The target, a DUF1540 domain-containing protein from Clostridioides mangenotii: MSKINCNVTNCSYYDNNLCYAEKIYISGKSAKNSEGTNCSSFLEKEHYSRLTNNTNNGQTDLVCNVSYCEYNGEGDTCKLQNIQVEPKTEKPIMYSETYCGSYESRM

The starting binder, an antibody Fv: VH: EVQLLESGGGLVRPGGSLRLSCAASEFGFRYRNFVWVRQAPGKGLEWVSAISGIDGDTYYADSVKSRFTISRDNSKNTLYLQMNSLRAEDTAVYYCARHPGGTPSIISLWGRGTLVTVSS VL: QSVLTQPPSVSAAPGQKVAVSCSGSSSNIGSNSVSWYQQLPGTAPKLLIYDNSNPKSGIPDRFSGSKSGTSATLGITGLQTGDEADYYCGTYDDSLNAFVFGGGTRLTVL

Computed backbone of the complex, before any changes:
Amino acid sequence: MSKINCNVTNCSYYDNNLCYAEKIYISGKSAKNSEGTNCSSFLEKEHYSRLTNNTNNGQTDLVCNVSYCEYNGEGDTCKLQNIQVEPKTEKPIMYSETYCGSYESRM
Amino acid sequence: EVQLLESGGGLVRPGGSLRLSCAASEFGFRYRNFVWVRQAPGKGLEWVSAISGIDGDTYYADSVKSRFTISRDNSKNTLYLQMNSLRAEDTAVYYCARHPGGTPSIISLWGRGTLVTVSS
Amino acid sequence: QSVLTQPPSVSAAPGQKVAVSCSGSSSNIGSNSVSWYQQLPGTAPKLLIYDNSNPKSGIPDRFSGSKSGTSATLGITGLQTGDEADYYCGTYDDSLNAFVFGGGTRLTVL
């Protein structure tokens, strides 16, 4: 379980700089920088109910397959207890317009 | 590879001013939490100032409050430290550094430092 | 005068082991994860251990970290002359709203 800080204000799971999803996926298996990562669980608020699947107070099951990240652990885990998800654009409309701001290259 | 590169150090007289710059070559600069850390000759590390990437809030050590100002220019990916009313005890190597997003207890990336000498 | 307290120096022979202590309070080590920094002579500090116990990539397994209560410990086994450096603990302090360092510990390998 991890605390997911989030600046993607138009995501259905977003509230007050936190993610309230039960589970999220951070993708970008071969990403060589943070820009190549994404939050695959992004749901655009304008097309979905607000705060769907919200059953916790900022504790989220984090699955991350970003193998070049310093903090990627065995079994698609993250070794950081807190991460941050950020938008690539002012109003993302798809998951590829988000990214993990905690990424640091292992290489 | 992300790198932090400080510049603007030099010799200055007490009471003078100096502006340090830190060029950061990274995506998402506007959201990063940056810090300045200094080290006086032969001494330990001292946290000086921080700027939050999310809300732009600024924080200062008591020893530099009202004399130093941290700022950034997102269009140039550059962090600044404006140092006014300099004193001999401000003599140090100044490091630009930053945290991984969301993790203020870790300083994961450090610049090489720039030397500031305050002397008559 | 550092918020976190470290011994000023430690030493041991090559191949031996040392522990570097770091003592704090409930507002810093007691509430936040601890990181350790290595500063080799004439260089900038670099992150060695993060989140109490995780070595950064490329750091040998003989470097370890732990935390108990308001104290943290850096362990180094199999000492080599290249390990001679200053070591700092650091963490966030909730009361100060600032990152804080220990005073540093100079390791000498005799």

Binder residues are marked HC (heavy chain) or LC (light chain) and numbered sequentially along each chain. Every structure and every verdict on binding here is computed, not measured.

At the site, HC Phe27, Tyr31 and Arg32 in CDR-H1 cover a patch around target Glu35, Glu86 and Tyr99. CDR-H3 meets target Tyr71, Gly101, Ser102 and Glu104, while the light chain reaches target Glu70, Tyr71 and Lys79. Each trial makes one or more swaps in the template, the best design so far.

## Trial 1: HC 101

Problem: Does HC Gly101 to Ala leave binding better or worse?

Solution: Better, by prediction. Alanine gives up a backbone hydrogen bond to target Gly101, keeps the one to target Ser102, and packs against target Gln84 and Gly101. Its methyl probably fills a small gap. This becomes the template.

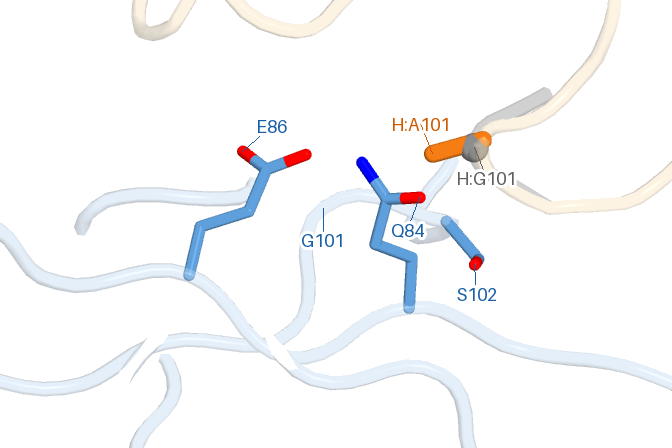
HC Gly101 to Ala near target Gln84, Gly101 and Ser102, with the old residue gray, the new orange and the target blue. Throughout, dashed lines are the polar contacts of just the one model drawn; the text follows the consensus of the predictions, so the two can differ.

## Trial 2: HC 100, LC 55

Problem: Is binding worse or better with HC Pro100 to Tyr and LC Pro55 to Phe?

Solution: Predicted binding is far worse. Tyrosine trades target Tyr71 and Glu104 for Leu80 and Asn82, and although HC Thr103 gains contacts, HC Ala101 loses its hold. The large ring may displace the loop. LC 55 only grazes target Glu70 either way, but could share the blame.

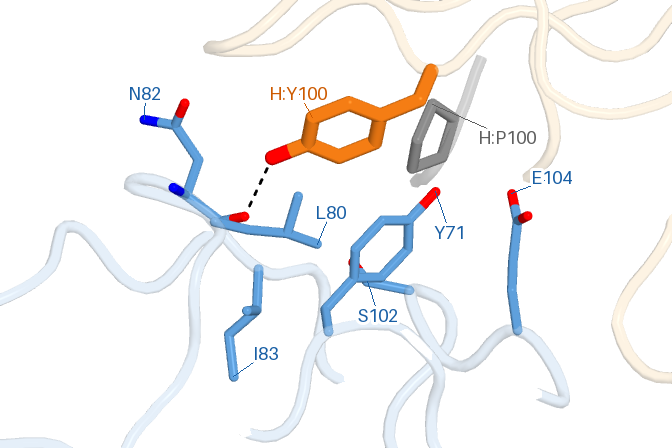
HC Pro100 to Tyr among target Tyr71, Leu80, Asn82 and Glu104.

## Trial 3: HC 101, LC 50

Problem: What do HC Ala101 to Thr and LC Tyr50 to Val do to the interaction?

Solution: They are predicted to loosen it greatly. No reliable pose emerges, so explanations are guesses: threonine may crowd alanine's niche, and valine may fall short of target Tyr71 and Lys79.

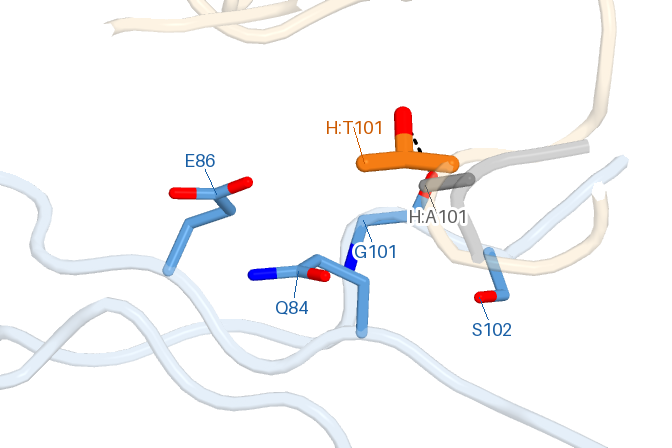
HC Ala101 to Thr near target Gln84, Gly101 and Ser102.

## Trial 4: HC 98 and 100

Problem: Is HC Arg98 to Tyr with HC Pro100 to Ile an improvement?

Solution: No, a predicted regression. Isoleucine nestles against target Tyr71, Leu80 and Ser102, but neutral tyrosine cannot replace arginine's salt bridge to target Glu104. HC Arg32 also loses its bridge to target Glu86. The lost charge pairs plausibly outweigh the new packing.

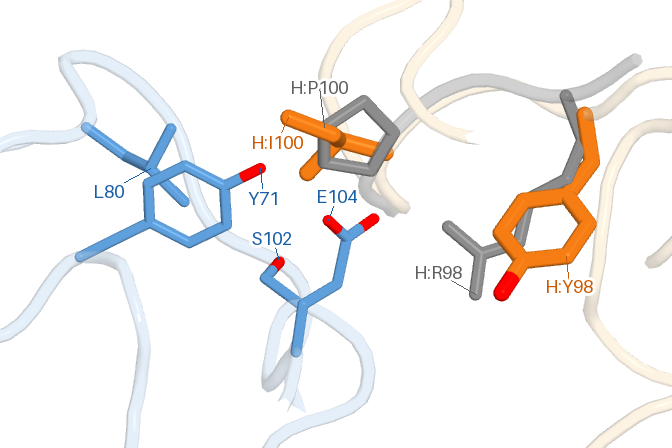
HC Arg98 to Tyr and Pro100 to Ile beside target Tyr71, Leu80 and Glu104.

## Trial 5: HC 31 and 100

Problem: Do HC Tyr31 to Lys and HC Pro100 to Lys leave binding better or worse?

Solution: Far worse in the prediction, with no trustworthy pose. The original rings rest on target Asn7, Glu86 and Pro87, and on target Tyr71 and Glu104, respectively. Flexible, charged lysines may replace that packing poorly.

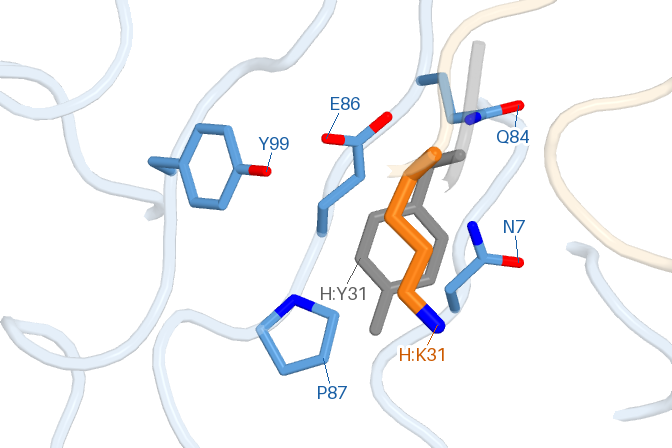
HC Tyr31 to Lys, overlaid on the template's pose, near target Asn7, Glu86 and Pro87.

## Trial 6: HC 103

Problem: Is binding worse or better with HC Thr103 to Asp?

Solution: Neither; predicted binding is about unchanged. A hydrogen bond to the backbone of target Asn82 gives way to packing against that residue, apparently an even trade. The template keeps threonine.

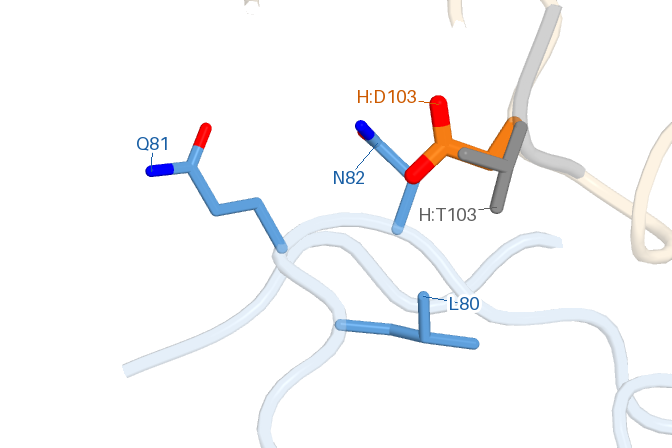
HC Thr103 to Asp beside target Leu80, Gln81 and Asn82.

## Trial 7: LC 56

Problem: What does LC Lys56 to Ser, in CDR-L2, do to the interaction?

Solution: It loosens the modelled interaction. Both residues merely brush target Glu70, but lysine may attract that acid from a distance. HC Thr103 also exchanges its hydrogen bond to target Asn82 for packing.

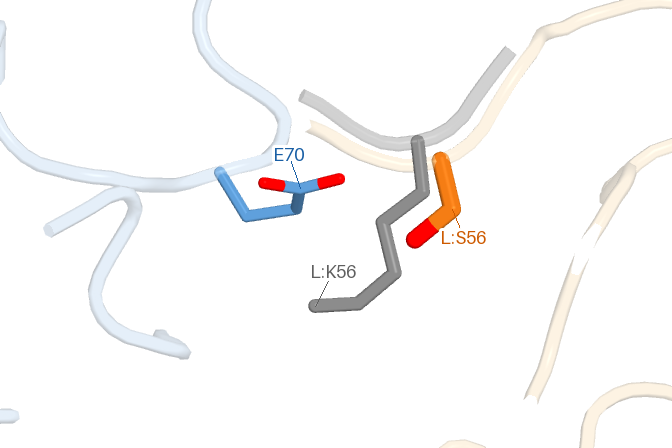
LC Lys56 to Ser near target Glu70.

## Trial 8: HC 100 and 107

Problem: Does HC Pro100 to Ala with HC Ile107 to Leu improve binding?

Solution: No, the prediction is a large regression, without a dependable pose. Proline lies against target Tyr71 and Glu104, while isoleucine has no lasting target contact. Either might help shape CDR-H3, but the contacts cannot tell us.

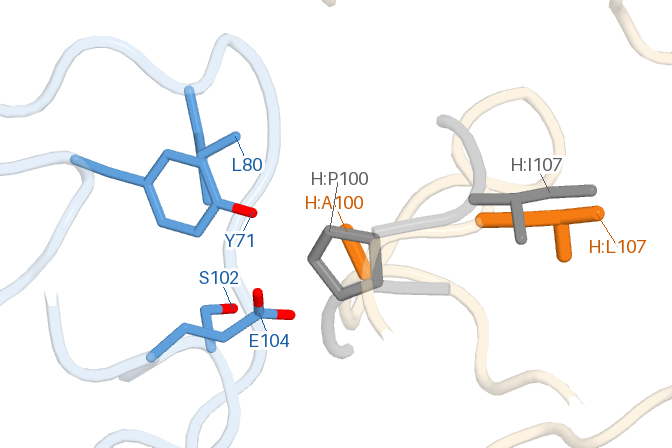
HC Pro100 to Ala and Ile107 to Leu, with target Tyr71 and Glu104.

## Trial 9: HC 27

Problem: Does HC Phe27 to Met bind better or worse than the template?

Solution: Worse, as modelled. Methionine still touches target Glu35 but loses target Lys88 and Tyr99, suggesting that a broad ring spans this patch better than a slender chain.

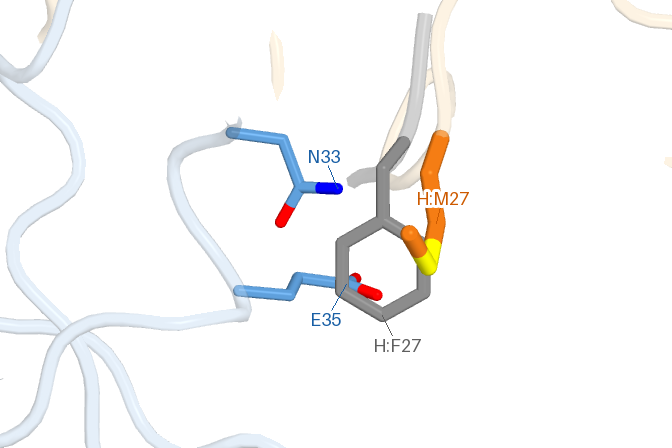
HC Phe27 to Met near target Asn33 and Glu35, with the old binder overlaid on the new pose.

## Trial 10: LC 56

Problem: Is binding worse or better with LC Lys56 to Gln?

Solution: It is predicted to be worse. Contact with target Glu70 stays marginal, and HC Thr103 again loses its hydrogen bond. Glutamine retains much of lysine's length, so the missing charge is the likelier cause.

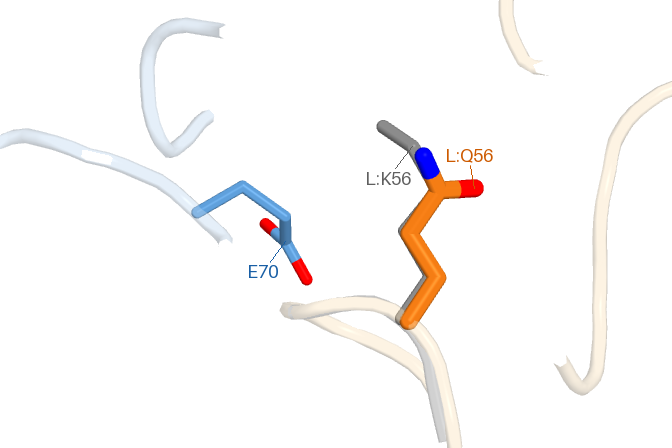
LC Lys56 to Gln near target Glu70.

## Trial 11: HC 31, LC 50

Problem: What do HC Tyr31 to Ile and LC Tyr50 to Ile do to the interaction?

Solution: They loosen it, by prediction. HC 31 loses target Asn7, Gln84 and Pro87, LC 50 loses target Lys79, and HC Arg32 switches its salt bridge from target Glu86 to Glu104. Isoleucine probably lacks the rings' reach.

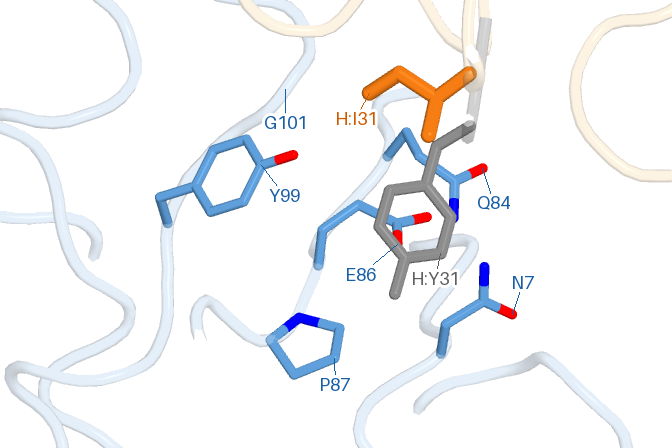
HC Tyr31 to Ile among target Asn7, Glu86, Pro87 and Gly101.

## Trial 12: HC 100 and 103

Problem: Is HC Pro100 to Val with HC Thr103 to Asp an improvement?

Solution: Yes, a predicted improvement. Valine leaves target Tyr71 and Glu104 for hydrophobic Leu80, aspartate both packs and hydrogen-bonds with target Asn82, and the HC Gly102 backbone bonds to target Asn5. Aspartate alone made little difference, so valine seems to matter, by itself or in partnership. Both swaps enter the template.

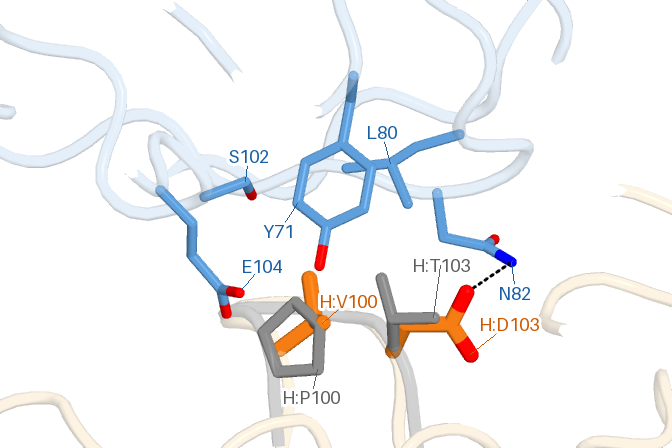
HC Pro100 to Val and Thr103 to Asp beside target Tyr71, Leu80 and Asn82.

## Trial 13: HC 32, LC 50

Problem: Do HC Arg32 to Lys and LC Tyr50 to His leave binding better or worse?

Solution: Neither; computed binding looks about equal. Lysine keeps the salt bridge to target Glu86 but loses target Gly101, while histidine keeps target Tyr71 and Lys79 but loses Leu80. Preserving charge and ring seems sufficient. The template stays.

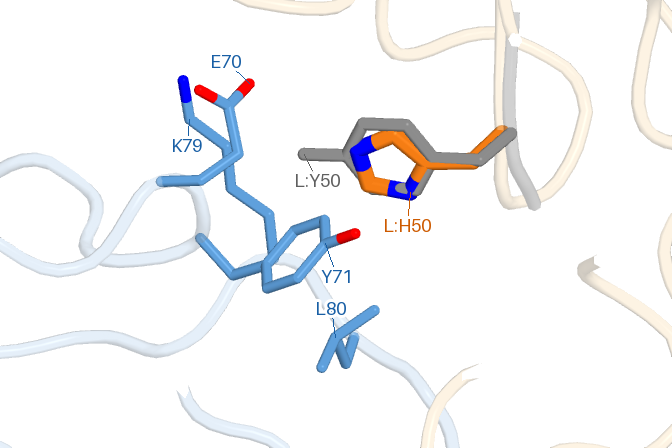
LC Tyr50 to His beside target Tyr71, Lys79 and Leu80.

## Trial 14: HC 32

Problem: Is binding worse or better with HC Arg32 to Ala?

Solution: Worse, the prediction says. Alanine reaches neither target Glu86 nor Gly101, and HC Tyr31 slips off target Asn7. This position appears to need a long, positive side chain.

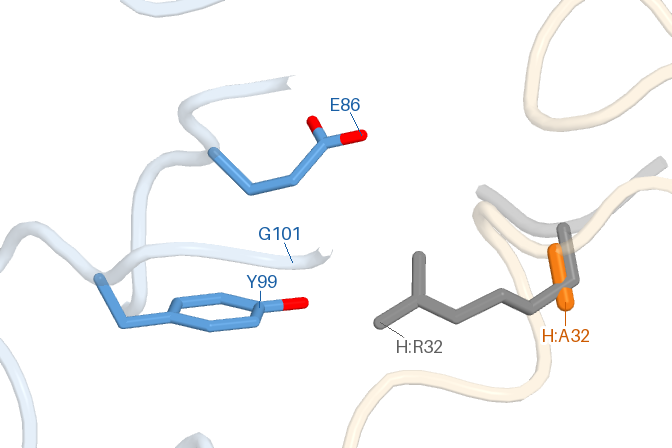
HC Arg32 to Ala near target Glu86, Tyr99 and Gly101.

## Trial 15: HC 102, LC 57

Problem: What do HC Gly102 to Val and LC Ser57 to Glu do to the interaction?

Solution: They loosen the modelled interaction sharply. Valine packs against target Asn5, Ile83 and Gln84, but glycine's backbone bond disappears, as do HC Ala101's contacts, suggesting crowding. Glutamate reaches target Arg106 but loses serine's side-chain bond to target Glu70, which may also repel it. Either swap could be responsible.

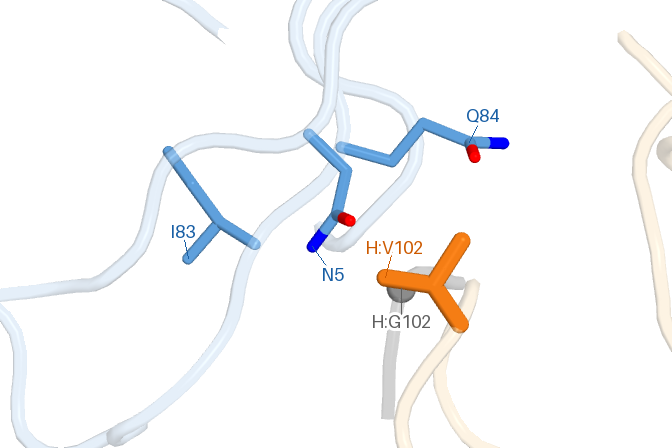
HC Gly102 to Val beside target Asn5, Ile83 and Gln84.

## Trial 16: HC 27 and 32

Problem: Does HC Phe27 to Glu with HC Arg32 to Lys improve binding?

Solution: No, a computed regression. Glutamate abandons target Glu35, Lys88 and Tyr99 for Asn33 and Ser34, and lysine this time misses target Glu86. A new salt bridge from HC Arg30 to target Glu35 apparently cannot compensate.

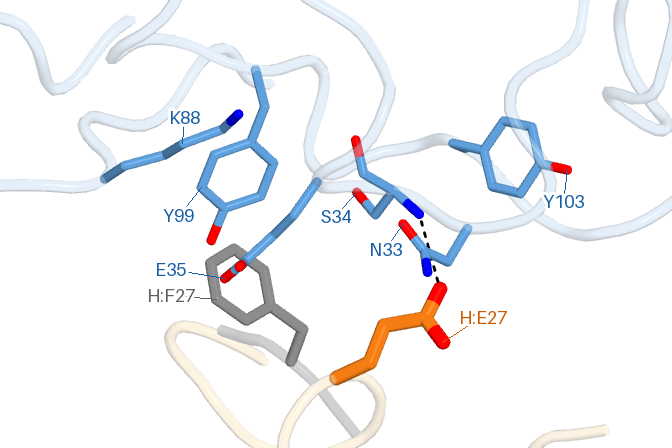
HC Phe27 to Glu among target Ser34, Glu35, Lys88 and Tyr99.

## Trial 17: LC 50 and 51

Problem: Do LC Tyr50 to His and LC Asp51 to Ser leave binding better or worse?

Solution: Better, by prediction. Histidine holds target Tyr71 but releases Lys79 and Leu80, and serine gives up aspartate's hydrogen bond and packing with target Gln81. These losses do not explain the gain, though shedding a partly buried charge might. Both swaps are kept.

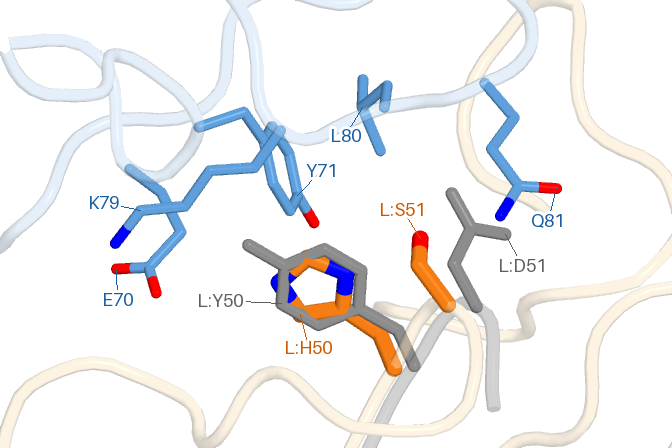
LC Tyr50 to His and Asp51 to Ser near target Tyr71, Lys79 and Gln81.

## What this target wants

The best design carries HC Pro100 to Val, Gly101 to Ala and Thr103 to Asp, plus LC Tyr50 to His and Asp51 to Ser. It has a confidently modelled interface and is predicted to bind far better than the start.

Its sequence: VH: EVQLLESGGGLVRPGGSLRLSCAASEFGFRYRNFVWVRQAPGKGLEWVSAISGIDGDTYYADSVKSRFTISRDNSKNTLYLQMNSLRAEDTAVYYCARHVAGDPSIISLWGRGTLVTVSS VL: QSVLTQPPSVSAAPGQKVAVSCSGSSSNIGSNSVSWYQQLPGTAPKLLIHSNSNPKSGIPDRFSGSKSGTSATLGITGLQTGDEADYYCGTYDDSLNAFVFGGGTRLTVL

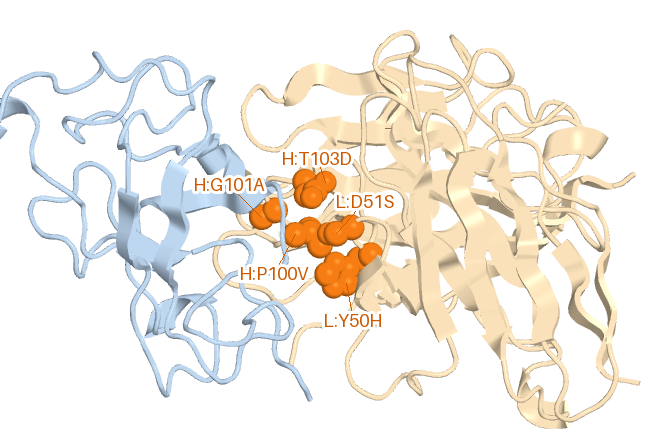
The final complex, with the target pale blue, the binder pale orange and changed side chains as orange spheres.

The predictions favor positive side chains facing the target's acids: HC 32 at Glu86, HC 98 at Glu104 and LC 56 near Glu70. They favor aromatic rings at HC 27 against target Glu35 and Tyr99, HC 31 against target Pro87, and LC 50 against target Tyr71. Serine appears to suit LC 51 and LC 57.

In CDR-H3 they favor compact residues: HC Val100 against target Leu80, HC Ala101 against target Gln84, and HC Gly102 bonding to target Asn5, with polar HC Asp103 at target Asn82. Several of these preferences rest on paired swaps and remain tentative. On this evidence, avoid crowding the loop, replacing the aromatic rings with open chains, or removing positive charges near the target's glutamates.